Substitutions at a nanobody interface with a thioredoxin family protein

The target is a thioredoxin family protein from a Chloroflexota bacterium, and the binder is a nanobody; residues are numbered sequentially along each chain.

Target sequence: MRVELLWSAGCPHAREARALVDEVARALRLSPRVAEIAVEDEAAGRRLCFPGSPTIRVDGVDVEPGWEPCSDCTPRCRVYSTPAGLSGLPERGWVERALRSAAP
Starting nanobody, the initial reference: QVQLVESGGGVVQPGRSLRLSCAASGSDGYINAMGWYRQAPGKQRELVASILTATGYTNYADSVKGRFTISRDNSKNTMYLQMNSLKPEDTAVYYCYADVLVDVSEPAYELRDYWGQGTQVTVSS

Folding the sequences together gives this model.
């Protein structure tokens, strides 16, 4: 399986997002291949359909349930709407579901 | 190495259509995204359109929204740009690109970009 961590300088939580992936992967006894992709300008954001920092993709699919393509895919800090409220990180359960579904 | 070959450029009158093709060959990784840039004389290269390979999601420059459509044929590893309602301002060299996830060492990936040689599109009466 392939994991992509897309992030922008000046936004918080990229390291925390990476740690979340690593913690969930370890709990599932998985060793995903991880790309850390810096999104530095508007063109890069549009090229990668980047909804904001941090973004986690498993086999190219965003971990947020029901995610739709951004219309304005510029470098920015992402806000997730979670059951516990607004967060700078996706839910642990979303990452877990994505990794389980991609596991052989 | 991934190699990209563009085709379909030419000279057309305003209001007409062209379809560009980009065939990808070779493989040293997973093609993550593909798309088109363009560069007009005396201007900087600008993104025109992109497509993600896993989801088919697309993005467009504001100047081409509603007129251009990017698509991909996964079975032929070929990407297309349908350009409708062409304007003189669309005159440029159009470059195909691909963002490829390549192995650098376990478990790491690196995203690398590859470029075609370009195809000329000229819109004039």
């Amino acid at each position: 399986m392939r994991v992509e961590l897309l992030w922008s300088a000046g936004c918080p939580h990229a390291r925390e997002a990476r740690a979340l992936v690593d913690e969930v992967a370890r709990a599932l006894r998985l060793s995903p291949r991880v790309a850390e992709i810096a999104v530095e300008d508007e063109a890069a954001g549009r090229r990668l359909c980047f909804p904001g920092s941090p973004t986690i993709r498993v086999d190219g699919v965003d971990v947020e349930p029901g995610w739709e393509p951004c219309s304005d895919c510029t470098p920015r800090c992402r806000v997730y709407s979670t059951p516990a409220g607004l967060s700078g990180l996706p839910e642990r359960g979303w990452v877990e579901r994505a990794l389980r579904s991609a596991a052989p | 190495q991934v190699q990209l070959v563009e085709s379909g450029g030419g000279v057309v009158q305003p209001g007409r259509s062209l379809r560009l093709s980009c065939a990808a060959s070779g493989s040293d990784g997973y093609i993550n995204a593909m798309g088109w840039y363009r560069q007009a004389p005396g201007k900087q290269r600008e993104l025109v359109a992109s497509i993600l390979t896993a989801t088919g999601y697309t993005n467009y420059a504001d100047s081409v929204k509603g007129r251009f459509t990017i698509s991909r044929d996964n079975s032929k590893n070929t990407m297309y740009l349908q350009m409708n309602s062409l304007k003189p301002e669309d005159t440029a060299v159009y470059y195909c690109y691909a963002d490829v996830l390549v192995d650098v060492s376990e478990p790491a990936y690196e995203l690398r970009d590859y470029w075609g040689q370009g195809t000329q599109v000229t819109v004039s009466s």

Every structure described here, and every gain, loss or tie in binding, is a computational estimate rather than a measurement.

The candidate Y97I/D113W changes two CDR3 residues. Its predicted affinity is lower, so the starting design remains the reference. In the reference, Y97 packs against the target's R47, while D113 only grazes it. I97 still packs there and W113 still makes marginal contact, but the binder's Y37 loses its packing on R47 as D99 gains some. An aromatic ring may suit the arginine better than an aliphatic chain, though the two substitutions cannot be separated.

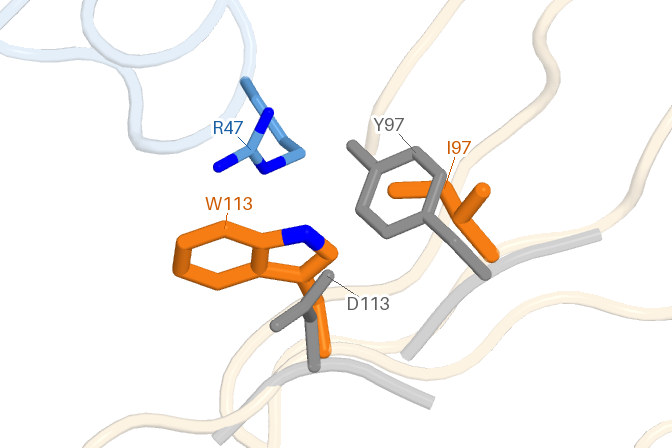
Close-up of Y97I/D113W near target residue R47, with the old side chains in gray, the new ones in orange and the target's residue in blue. Here and below, any dashes link polar atoms that lie close in one sampled model; only those that persist from model to model count as bonds in the text.

The substitution A33G, in CDR1, gives a better predicted binder, and it becomes the reference. A33 has only a slight contact with the target's R47, and G33 has no steady contact at all. Elsewhere, the binder's Y57 gains packing on the target's C49. These small changes do not clearly explain the improvement; the smaller residue may simply relieve some crowding.

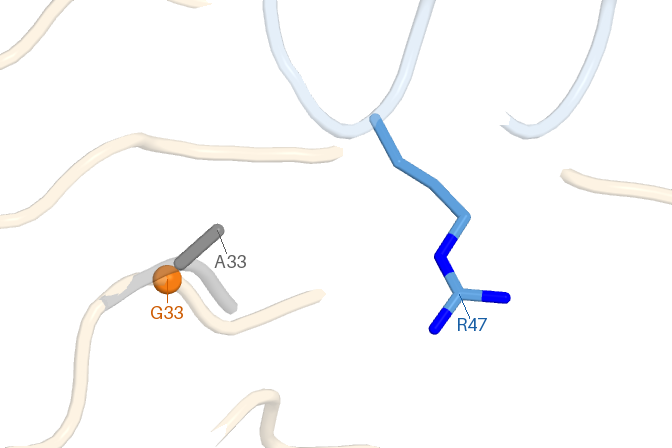
Close-up of A33G near target residue R47.

D103N/L111V alters two more CDR3 positions, and the modelled interaction gets much weaker. The reference stands. D103 forms a salt bridge with the target's R33, whereas N103 has no steady contact. L111 packs on the target's I37, but V111 packs on L48 instead. The loop also shifts: L101 now packs on I37, and P107 pairs through its backbone with E36 and packs on it. Meanwhile L47 and N59 lose packing on R46, and A54 loses its packing on G60. The shorter valine may fill the hydrophobic patch less well, but the loss of D103 could matter too.

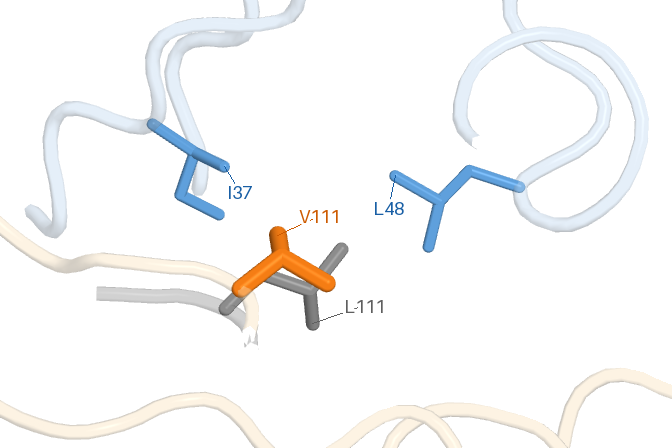
Close-up of L111V beside target residues I37 and L48, with the old binder laid onto the new pose.

With Y30R, in CDR1, predicted binding is weaker, and the reference is unchanged. Y30 packs on the target's R2. R30 still packs there, but it places one positive charge close to another, and Y57 loses its packing on C49. Repulsion between the two arginines is a likely contributor.

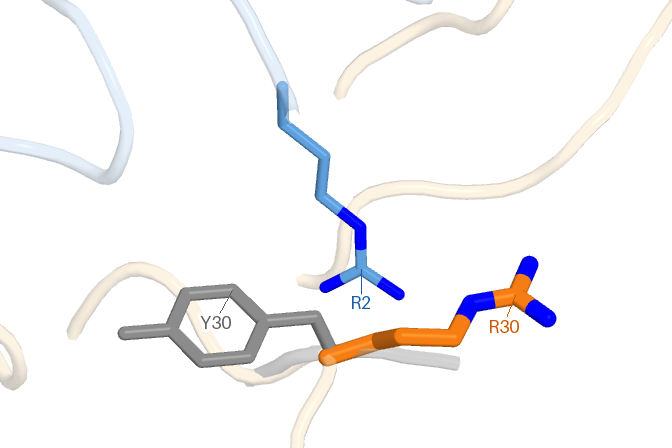
Close-up of Y30R beside target residue R2.

P107T, in CDR3, raises the predicted affinity and becomes the reference. P107 makes only slight contact with the target's P32, R33 and V34. T107 forms a backbone-to-backbone hydrogen bond with V34. Nearby, D103 gains packing on R33 and the backbone of S105 hydrogen-bonds to R33, while N32 gains a hydrogen bond to E4. Proline, unlike threonine, has no backbone N–H, which may have limited how well this part of the loop could pair with the target's strand.

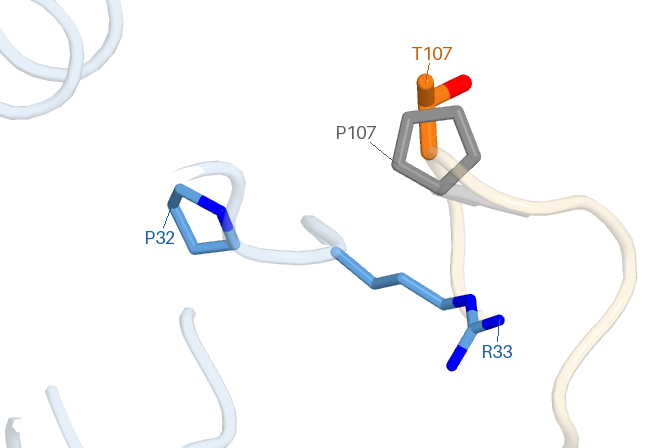
Close-up of P107T beside target residues P32 and R33.

T107S, at the same position, leaves predicted binding about the same, so the reference keeps T107. Serine preserves the backbone-to-backbone hydrogen bond with V34. Since the backbone makes that contact, losing threonine's methyl group appears to matter little.

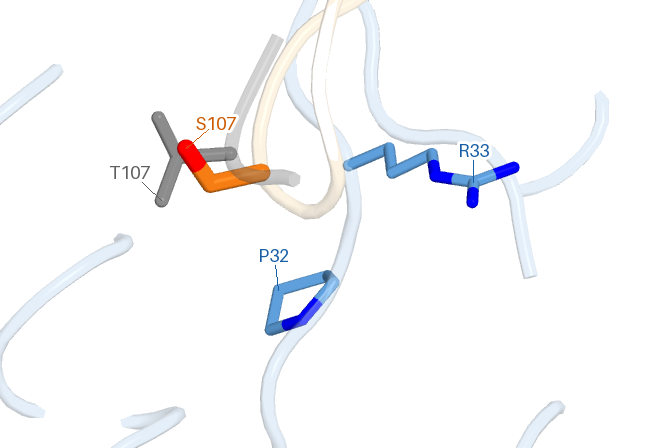
Close-up of T107S beside target residues P32 and R33.

The candidate G33A/T107G restores the original alanine in CDR1 and puts glycine in CDR3. It is a much poorer predicted binder and is not carried forward. A33 again only skims the target's R47, and S50 gains packing on that arginine. G107, however, loses the backbone pairing with V34 and keeps only slight contact with R33 and V34. The backbone hydrogen bonds from S105 and E106 to R33 disappear as well, as does the packing of D103 on R33. Glycine's flexibility may leave the loop less well held, although the change at position 33 could also contribute.

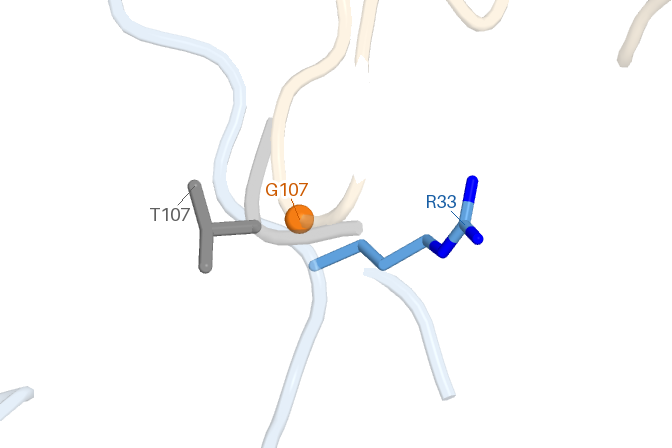
Close-up of T107G beside target residue R33.

N59E/A108R pairs a CDR2 substitution with one in CDR3, and its predicted affinity is lower than that of the reference, which stays in place. N59 packs on the target's R46; E59 keeps that packing and adds a salt bridge. A108 and R108 both make only marginal contact with R33 and V34. Other contacts are lost: N32 with E4, the side chain of S50 with the backbone of R46, and L52 with C49. The new salt bridge evidently does not make up for the rest, and the positive charge of R108 near R33 may be part of the cost.

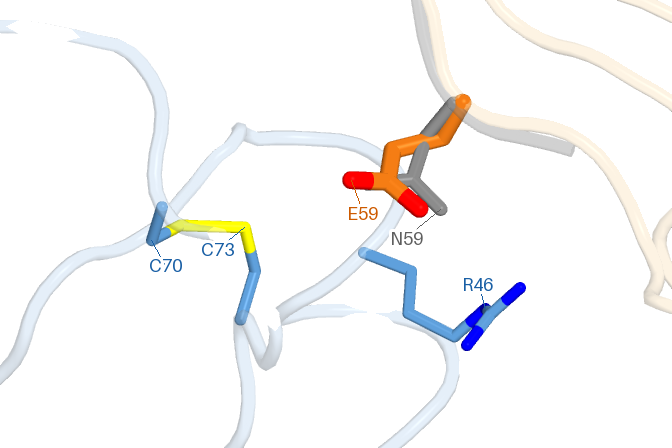
Close-up of N59E beside target residues R46, C70 and C73.

Y30A reduces the CDR1 tyrosine to a methyl side chain. The modelled interaction gets weaker, and the reference stays as it was. Y30 hydrogen-bonds to the target's R2 and packs on it, while A30 has no steady contact. N32 also loses its hydrogen bond to E4. Some contacts appear in exchange: S50 packs on R47, D62 forms a salt bridge with R46, and D103 forms one with R2. Alanine is probably too small and nonpolar to replace what tyrosine does at R2.

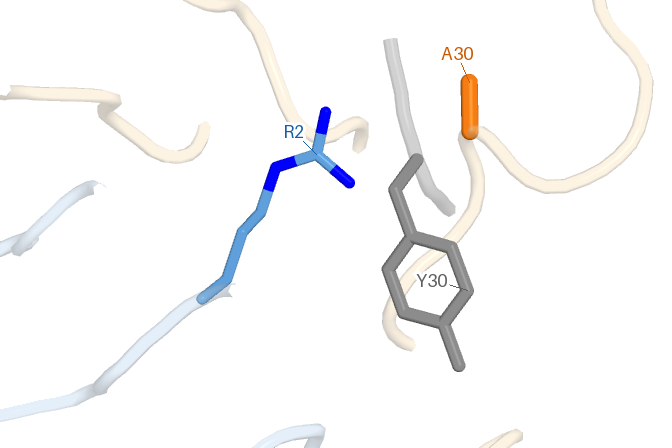
Close-up of Y30A beside target residue R2.

Y30S/D99N combines a CDR1 substitution with one in CDR3. Predicted binding is far weaker, and the reference is retained. In the reference, Y30 hydrogen-bonds to and packs on the target's R2, and D99 forms a salt bridge with R47. For this candidate the model does not settle on a reliable placement, so its contacts cannot be read. Removing the negative charge that faces R47 may be one cause, but the effect cannot be divided between the two substitutions.

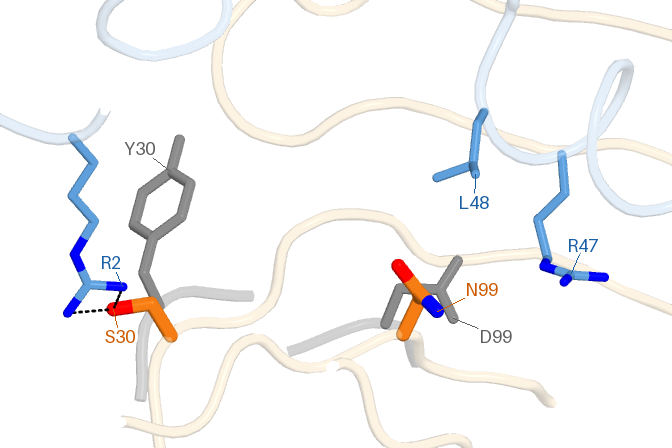
Close-up of Y30S/D99N near target residues R2, R47 and L48.

T107W places a large aromatic side chain in the middle of CDR3, and predicted affinity is essentially unchanged. The reference keeps T107. W107 retains the backbone-to-backbone hydrogen bond with the target's V34, just as T107 does. With that pairing intact, the size of the side chain seems to count for little.

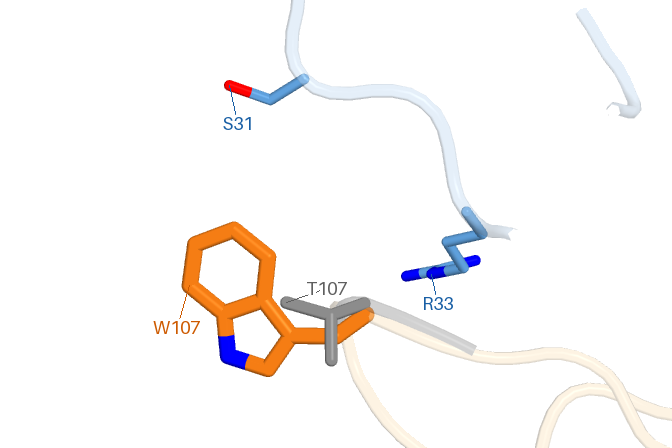
Close-up of T107W beside target residues S31 and R33.

Y57H, in CDR2, is neither a better nor a poorer predicted binder, and the reference remains. Y57 packs on the target's W67 and P69, and H57 does the same. Both side chains carry an aromatic ring, which may be enough to preserve this contact.

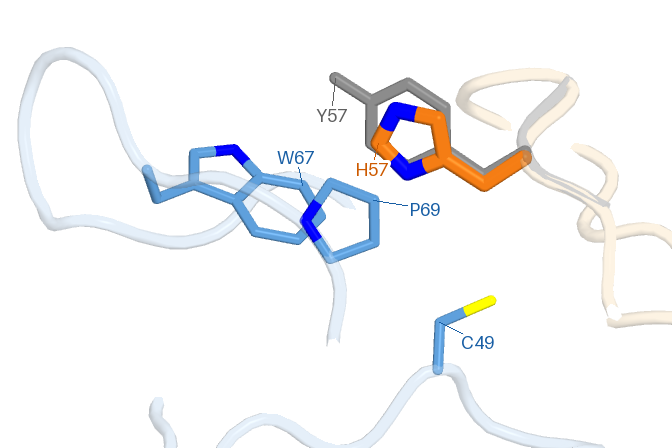
Close-up of Y57H beside target residues C49, W67 and P69.

The candidate Y109A/D113G makes two CDR3 side chains smaller. Its predicted binding is stronger, and it becomes the reference. Y109 packs on the target's R2, R33, V34 and A35, its side chain hydrogen-bonds to the backbone of M1, and its backbone pairs with that of V34. A109 keeps only the backbone pairing. D113 makes slight contact with R47, and G113 makes none that is steady. Y30 loses packing on R2, N32 its hydrogen bond to E4, and S50 its hydrogen bond to the backbone of R46. In return, L47 packs on A43, S50 packs on R47, and Y97 hydrogen-bonds to R47. These gains may help, but the contacts do not fully explain the result, nor do they show which substitution matters more.

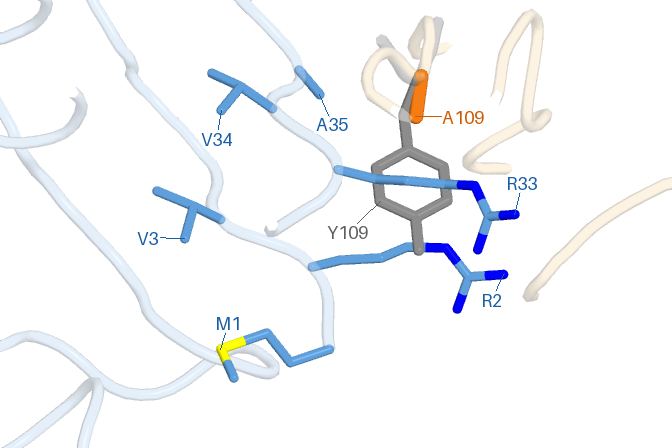
Close-up of Y109A near target residues M1, R2, V3, R33, V34 and A35.

Y30D puts an acid in CDR1, and the modelled interaction is about as strong as before, so the reference does not change. Y30 now only skims the target's R2, whereas D30 packs on it and forms a salt bridge. Around R47, D99 gains packing and Y37 loses it. The opposite charge suits R2, but any benefit appears to be small or offset elsewhere.

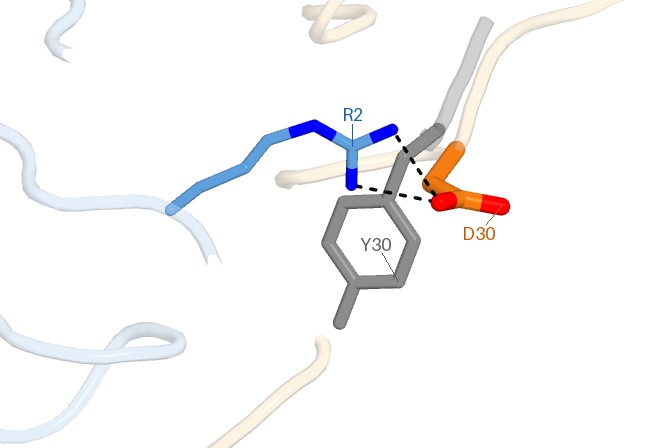
Close-up of Y30D beside target residue R2.

D99N/R112P changes two CDR3 residues and is a far poorer predicted binder than the reference, which is kept. D99 forms a salt bridge with the target's R47; N99 manages only a hydrogen bond. Position 112 has no steady target contact before or after. N32 regains its hydrogen bond to E4, but L47 loses packing on A43, Y97 its hydrogen bond to R47, and L111 its packing on L48. The binder's K65 also comes close to R46, which has the same charge. Asparagine's lack of charge is a plausible reason for the loss, though the new proline may contribute.

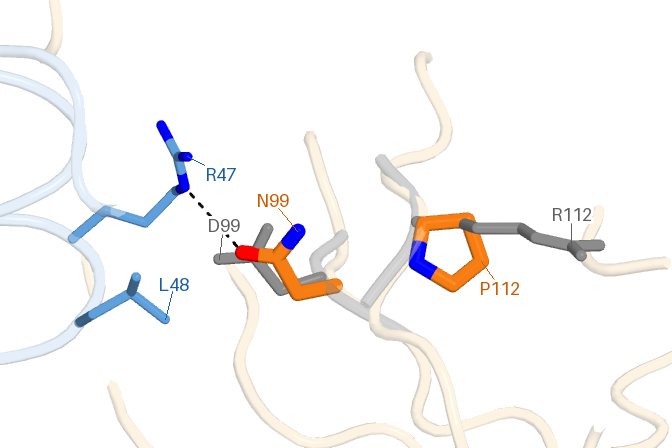
Close-up of D99N/R112P near target residues R47 and L48.

A109F returns an aromatic side chain to position 109, with no real change in predicted affinity. The reference keeps A109. F109 packs on the target's R2, R33, V34 and A35 and preserves the backbone pairing with V34, and Y30 regains packing on R2. Against this, L47 loses packing on A43, L101 loses packing on R2, and D103 loses its salt bridge with R2. The added hydrophobic contact may be cancelled by these losses.

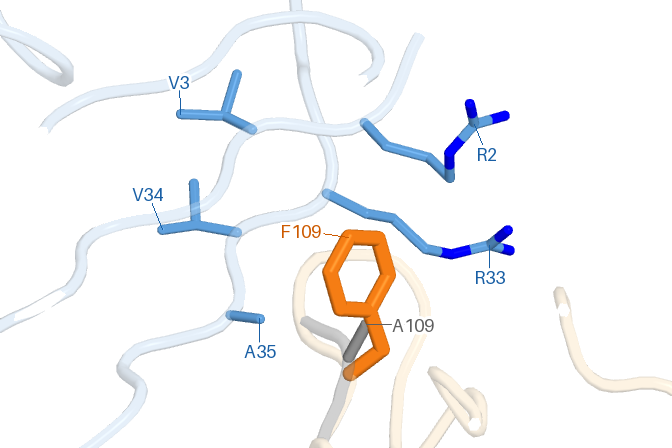
Close-up of A109F near target residues R2, V3, R33, V34 and A35.

Y97I/E110Q, both in CDR3, gives weaker predicted binding, and the reference stands. Y97 hydrogen-bonds to the target's R47 and packs on it, while I97 makes only slight contact. E110 lightly touches A35, and Q110 has no steady contact. Y37 loses packing on R47 as D99 gains some, and K65 again sits near R46. Isoleucine's side chain cannot form a hydrogen bond, which may explain part of the loss; the share due to E110Q is unknown.

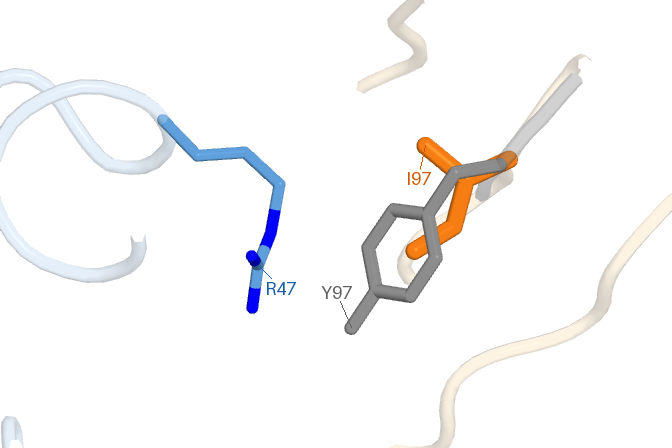
Close-up of Y97I beside target residue R47.

D103P/S105G changes two residues facing the target's R33, and predicted binding stays about level, leaving the reference in place. D103 forms salt bridges with R2 and R33 and packs on R33; P103 keeps only the packing. G105 preserves the backbone hydrogen bond that S105 makes to R33. Y30 gains packing on R2 and A109 on R33, while L101 loses packing on R2. Losing a charged partner for two arginines might be expected to cost more, and the contacts do not settle why it does not.

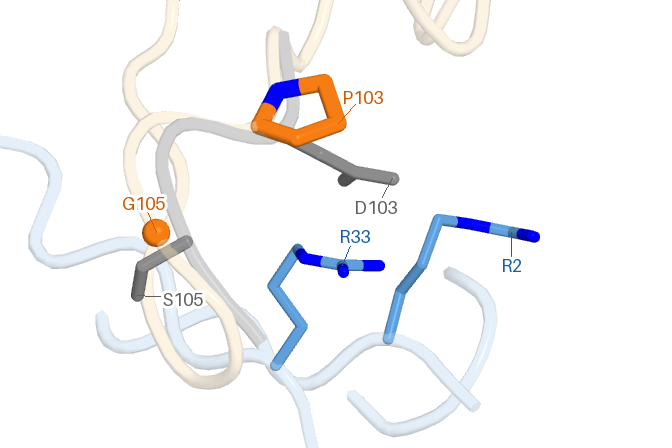
Close-up of D103P/S105G beside target residues R2 and R33.

The best design overall is therefore the reference carrying A33G, P107T, Y109A and D113G, and its predicted binding is far stronger than that of the starting nanobody.

Final nanobody: QVQLVESGGGVVQPGRSLRLSCAASGSDGYINGMGWYRQAPGKQRELVASILTATGYTNYADSVKGRFTISRDNSKNTMYLQMNSLKPEDTAVYYCYADVLVDVSETAAELRGYWGQGTQVTVSS

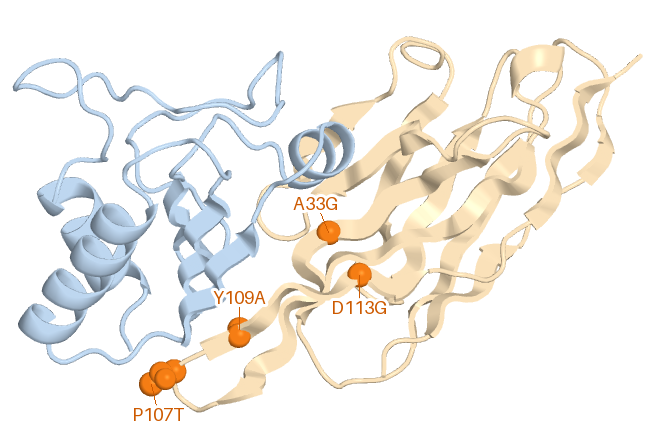
The whole final complex, with the target in pale blue, the binder in pale orange and the side chains that differ from the start as orange spheres.

This target presents a surface rich in arginine, and the predictions favor a binder that answers it with acids and aromatic or polar side chains. At R47, they favor aspartate at position 99 and tyrosine at 97. Both candidates with D99N are much weaker and both with Y97I are weaker, although each carries a second substitution. At R2, tyrosine or aspartate at position 30 is preferred: arginine and alanine each score as poorer when tested alone. Position 103 is less clear, because its acid pairs with R33 and R2, yet proline there, alongside S105G, costs little.

Against the strand at V34, what matters most is the backbone of CDR3. At position 107, threonine, serine and tryptophan all keep the pairing and perform alike, while proline is less favorable, and glycine appears in a much weaker double substitution. Position 109 also pairs through its backbone and accepts alanine or phenylalanine.

Leucine at 111 suits the hydrophobic patch of I37 and L48, with the caution that valine was tried only together with D103N. An aromatic ring at 57 suits W67 and P69. Glycine is favored over alanine at 33, and glycine at 113 is acceptable beside Y109A. The predictions advise against adding positive charge near the target's arginines, removing the acid at 99, or assuming that one new salt bridge, as with N59E, will outweigh contacts lost elsewhere.